# Side-chain edits at the interface of a minibinder and an archaeal kinase

The surface covered by this 68-residue minibinder combined hydrophobic strands, an exposed stretch of backbone and a helix bearing basic side chains. It belonged to a non-specific serine/threonine protein kinase from a Thermoproteota archaeon. All structures and effects on binding were a prediction model's estimates, presumably reasonable but never measured.

Target sequence: MERLIASGAEAKIYETEFFGIPAIKKVRIEKKYRTTQLDVFLRKKRTSKEVRALHRAKKFGVPCPSVLDVHDYEIIMEKVEGISLRDSLIELSEEELAIISNRLGGIVGKLHKAGLVHNDLTGVNFILMGKERICLIDFGLVEFSEDCEDRAVDLHVFKQSVGAIDPRRRDFIVEKFLEGYRKELGEGAEEIISRLHAIERRGRYKVR

Starting binder: MTSEEARERMDELLEKRMDANGVSEENREKLRKLGDRYFDSFPDYFDDLDEDDSHVLDVVKLFVKGYQ

Predicted starting complex, target first:
């Protein structure tokens, strides 16, 4: 009853059902270049970390898939229906863009407040459910961290992604995003934003 | 919250949702078993659950929606 819908280097994603509930199954792929013991250990550890991160994110109010079941190297989670930010962003009006960008900032602020860094905050990983609700997906690269540099890199990945999707409105999107981020994270946000600007300044000097 | 308290909270939320949605007795039995399996599958999830934690409600809503 399951249908493969995506395959990456680390995992396959299946559309399935869990006791009549539409669901997604994520299965971490065996790596033959590892010993069996190492491979089993790493896949289980990474699967467990992703589940713990999803649970913690949900507890902190991050809109993300509910975990329904876990077995060894497999996660069964809520199927999120919608259109990715990558596919929908350019079509948003200025008014919609301001609202959505502010909400994205709030979501990432909650994520960082939960002590998580996503490490893949790109347009494909935010799902718009209509024009009002947003869901953050794919915690496969997540880390438990409150480090200012790690948080700033998370924001940098987002900025680079929206810049690739909508270069003309990138600065507007980031401005509204940071407004929501500041509001949600509060104390410490300015240090992280300062570090983001330092990362970008270093990049410009490096390119020069 | 203790494991017993967390389980009682989940059971309470599930019963409330089933009542609100007029779930048949046959489907209530199925949903109770699903809730039991979910709790048993994620013991660490409940280790630091607080009394107002609405994330458990999200899971209960999905379960009831599937069996409505």

Each mutant was made from, and compared with, the baseline, meaning the best design up to that point.

## Helix 2 and the target's strands

The first mutant changed S to R at position 41, in binder helix 2, where serine only grazed target D69. It was predicted to bind better and became the baseline. The arginine formed a salt bridge with target D69, lay against V70 and hydrogen-bonded to its backbone. Length and positive charge probably let it engage groups that serine could hardly reach.

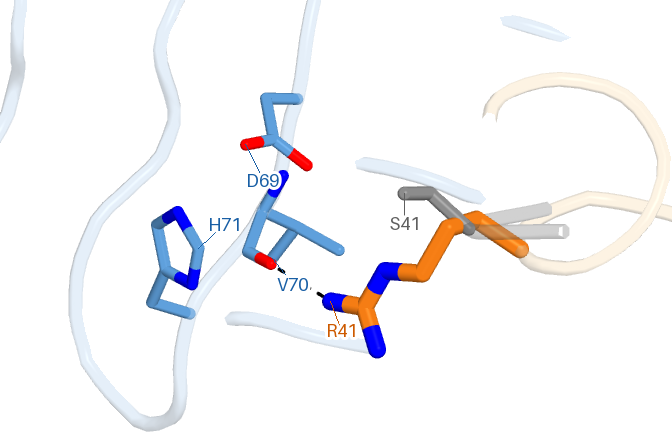
S to R at position 41 beside target D69, V70 and H71, with the old side chain gray, the new one orange and target residues blue. Dashes in these pictures mark polar contacts in a single prediction; the discussion ignores those that don't recur across predictions.

R to D at position 41 replaced that arginine, the partner of target D69 and V70. The mutant came out far behind in the prediction, so R41 stayed. No reliable binding arrangement emerged, plausibly because a salt bridge had given way to two repelling carboxylates.

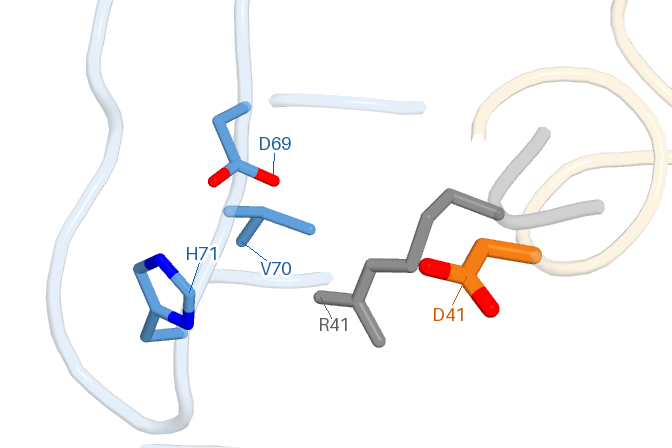
R to D at position 41, laid onto the earlier design's pose, with target D69, V70 and H71.

Y to W at position 38 altered a helix 2 residue that touched target V67 and L68 and hydrogen-bonded to target H55 and the V67 backbone. Predicted binding was worse, and the edit was set aside. The binder could not be placed with confidence. In this setting, the larger ring may have fitted poorly, or the tyrosine hydroxyl may have been missed.

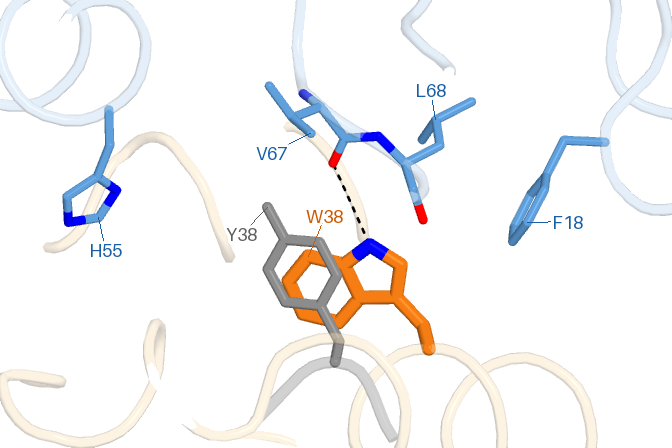
Y to W at position 38, with target F18, H55, V67 and L68.

One mutant combined L to Y at position 34, R to K at position 37 and Y to V at position 67. In helix 2, L34 had rested on target F18 and F19 and R37 had paired with D69, while Y67 of helix 3 touched target F19. The set was predicted to destabilize the complex greatly and was dropped. Its docking was uncertain. Disturbed packing around the two phenylalanines was a possible cause, though no single edit could be blamed.

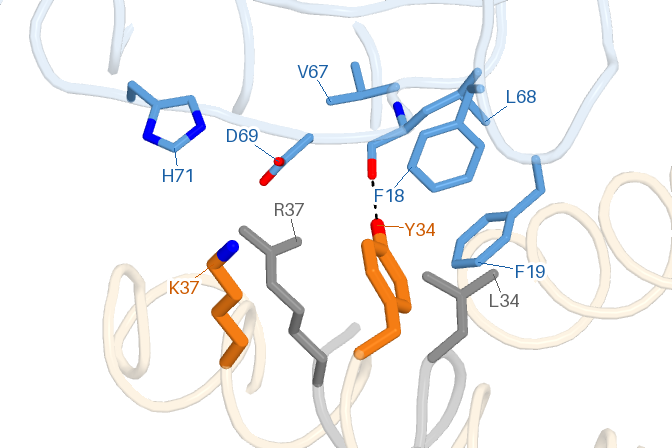
L to Y at position 34 and R to K at position 37, near target F18, F19 and D69.

F to E at position 42 exchanged a helix 2 ring that contacted target V51, H55, V67, D69 and V70. This mutant fell far behind in the prediction, and F42 was retained. The model found no convincing placement, probably because burying a carboxylate among valines and beside an aspartate is costly.

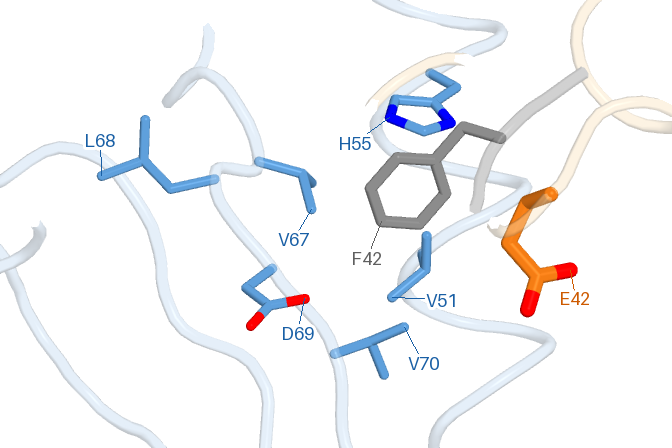
F to E at position 42, laid onto the earlier design's pose, near target V51, H55, V67 and D69.

Y to W at position 38 returned alongside F to I at position 46 and D to N at position 52. Binder Y38 engaged target H55, V67 and L68, whereas the other two residues, both in a loop, had no lasting target contact. The combination came out ahead in the prediction, and all three edits entered the baseline.

W38 kept the hydrogen bond to the target's V67 backbone and the contact with L68. I46 reached target R52 and H55, while N52 stayed unengaged. The binder shifted: its Y45 moved from target H55 to S48, V51 and V70, and its F42 left V70. Since tryptophan alone had fared worse, its effect apparently depended on the loop edits or was outweighed by them.

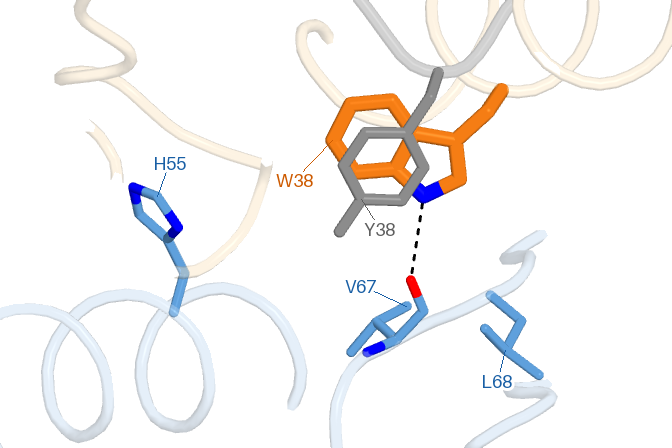
Y to W at position 38, with target H55, V67 and L68.

Another mutant joined F to H at position 42, L to F at position 49 and L to V at position 62. Binder F42 sat against target V51, H55 and V67, L49 in the loop brushed target H55, and L62 in helix 3 touched E78. The mutant was predicted to bind far worse and was discarded.

In a shifted pose, H42 met target V70 and hydrogen-bonded to its backbone, V62 touched I21 and L68, and F49 found no steady partner. Binder R37 and E51 gained contacts, but W38 lost target V67 and L68, and Y45 lost S48. A more polar residue at 42 may have contributed, although its effect was not isolated.

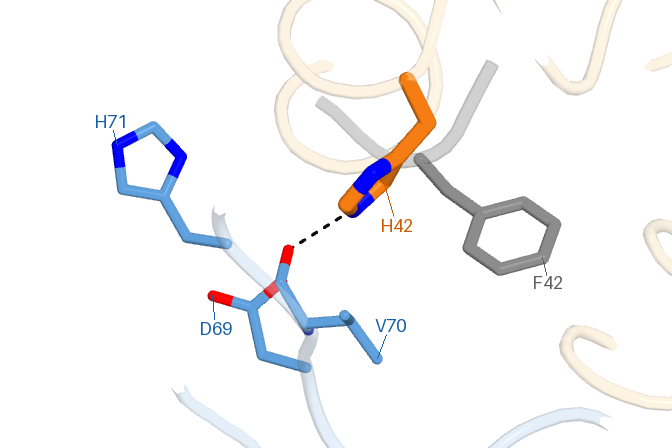
F to H at position 42, with the old binder laid onto the new pose, beside target D69, V70 and H71.

## The loop and helix 3 against the target's basic helix

S to P at position 54 changed a residue at the start of binder helix 3 that hydrogen-bonded to the backbone of target K58. The edit was predicted to stabilize the complex greatly and was carried forward. Proline rested against target K58 and K59, while binder D53 lost its contact with K59. The rigid ring may have steadied the start of the helix while offering a nonpolar surface to the lysines' carbon chains.

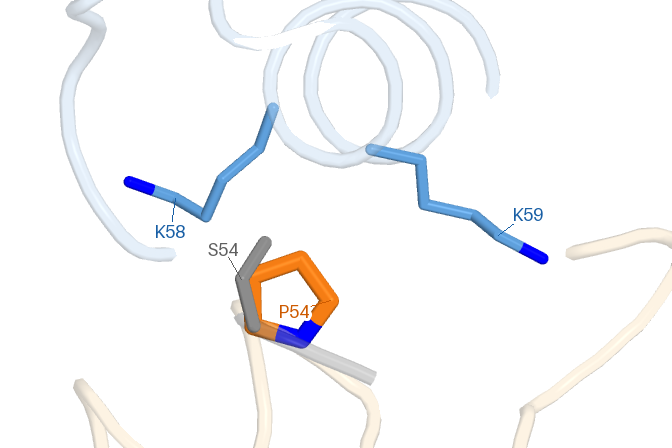
S to P at position 54, with target K58 and K59.

H to L at position 55 replaced the binder histidine that touched target K58, S66, V67 and the target's own H55, with hydrogen bonds to that histidine and the V67 backbone. The prediction put this mutant far behind, leaving the baseline unchanged. No dependable pose was found. Leucine cannot hydrogen-bond through its side chain, so it probably left polar target groups without a partner.

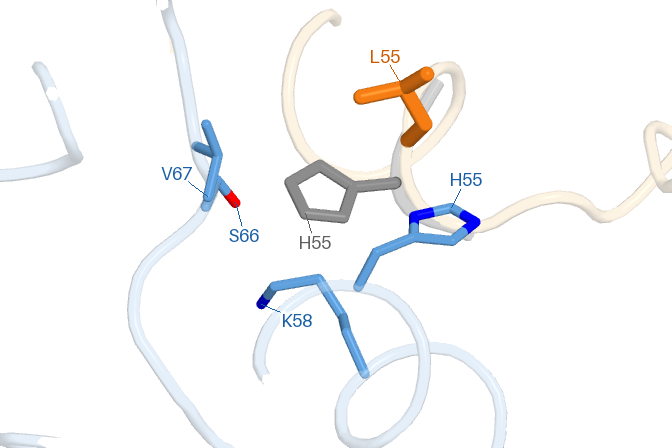
H to L at binder position 55, with target H55, K58, S66 and V67.

D to E at position 53 lengthened a loop residue that hydrogen-bonded to target H55. Binding was predicted to be much worse, and the aspartate stayed. Glutamate touched target H55 and K59 and formed a salt bridge with K59, while binder D50 lost its own bridge to that lysine. The extra methylene seemingly traded one ion pair for another at the cost of a hydrogen bond.

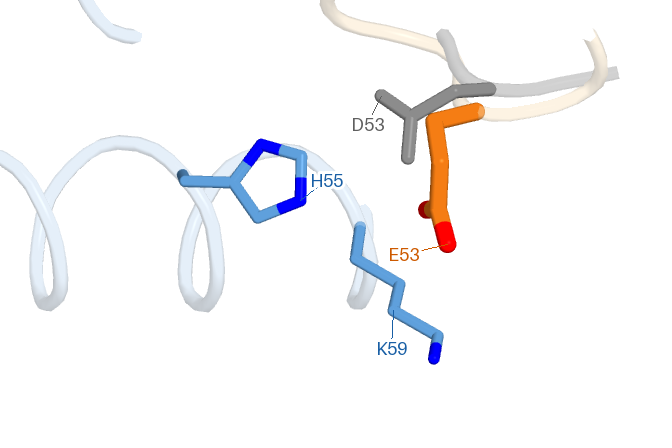
D to E at position 53, with target H55 and K59.

I to Y at position 46 enlarged a loop residue lying against target H55. The mutant came out behind in the prediction and was not kept. Tyrosine made no persistent contact, and the binder moved. Its K30 and K33 reached target F19, its Y45 left S48, and its W38 exchanged its earlier contacts for a hydrogen bond to the L68 backbone. Phenylalanine at 46 had also been unengaged, suggesting that aromatic rings fitted poorly here.

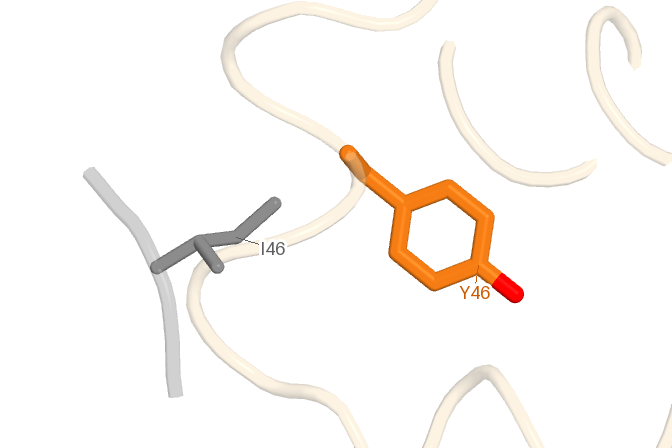
I to Y at position 46, with the old binder laid onto the new pose.

## The helix 2 face and helix 1

R to K at position 37, now made alone, altered a salt-bridge partner of target D69. It was predicted to destabilize the complex, so arginine remained. Lysine lay against target F19 and did not form the bridge. Arginine's longer reach and broad charged tip probably suited the carboxylate better.

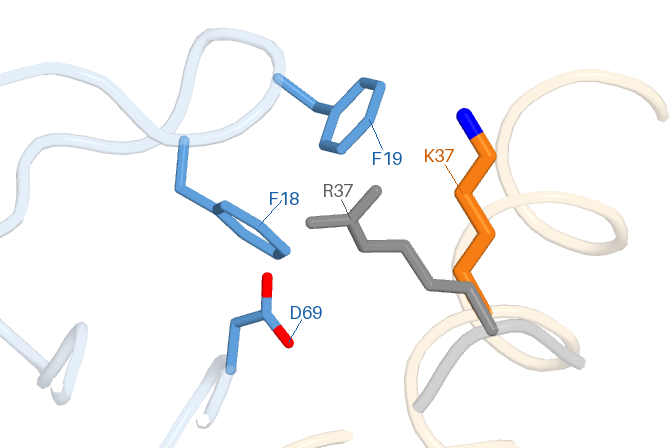
R to K at position 37, with target F18, F19 and D69.

Y to H at position 45 changed a helix 2 ring that touched target S48, V51 and V70 and hydrogen-bonded to the D72 backbone. Predicted to bind better, this mutant became the baseline. Histidine preserved the packing but hydrogen-bonded to target S48 instead. The smaller ring may have reached a polar partner with less crowding.

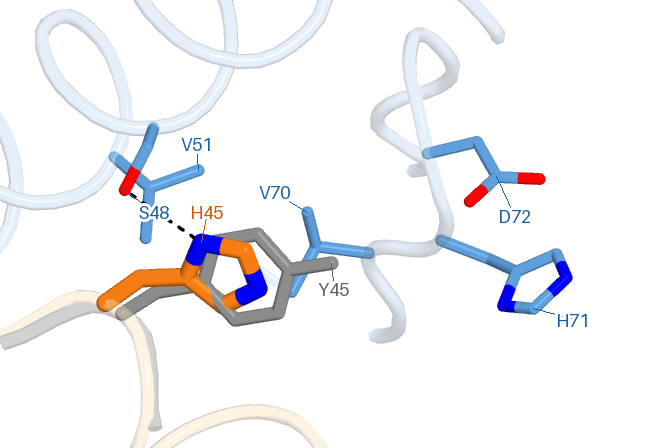
Y to H at position 45, near target S48, V51, V70 and D72.

E to A at position 8 trimmed a helix 1 residue with no regular target contact. The mutant came out about level in the prediction and was not adopted. Alanine also stayed off the interface, which likely explained the indifference.

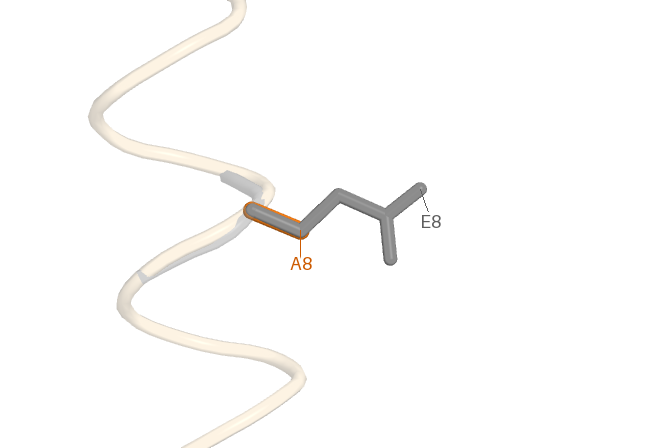
E to A at position 8, with no target residue close enough to draw.

F to V at position 42 shrank the side chain lying against target V51, H55 and V67. Predicted binding was essentially unchanged, and the baseline kept phenylalanine. Valine touched target V67 and D69, while binder Y67 lost its contact with F19. Set beside the glutamate mutant, this suggested that nonpolar character mattered more here than size.

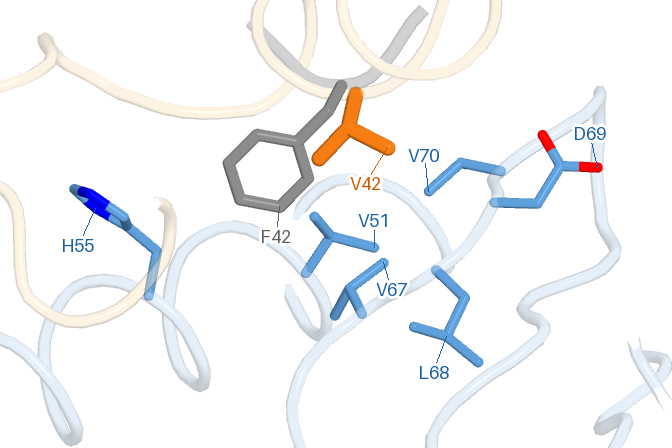
F to V at position 42, near target V51, H55, V67 and D69.

## The whole interface

The best design came out far ahead of the start in the prediction, with a confidently modelled interface. It carried the new residues W38, R41, H45, I46, N52 and P54.

Final binder: MTSEEARERMDELLEKRMDANGVSEENREKLRKLGDRWFDRFPDHIDDLDENDPHVLDVVKLFVKGYQ

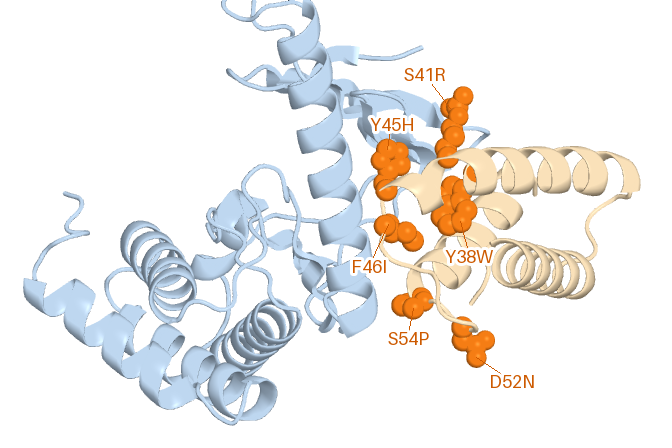
The final complex, with the target pale blue, the binder pale orange and side chains that differ from the start as orange spheres.

The predictions favored a nonpolar binder face edged with well-placed polar groups. Binder L34, L62, F63 and Y67 covered the target patch of F18, F19, I21 and L68, though none was tested alone. Position 42 suited phenylalanine or valine, and 46 suited isoleucine over tyrosine. Arginines at 37 and 41 paired with target D69, and histidine at 45 bonded to target S48. Binder H55 and W38 bonded to the target's V67 backbone, the tryptophan being favored only with its accompanying loop edits. Proline at 54 met the target's basic helix, where binder D47, D48, D50 and D58 formed salt bridges and D53 supplied a hydrogen bond.

The predictions disfavored acidic side chains at binder positions 41 and 42, leucine at 55, and even the charge-preserving swaps to lysine at 37 and glutamate at 53.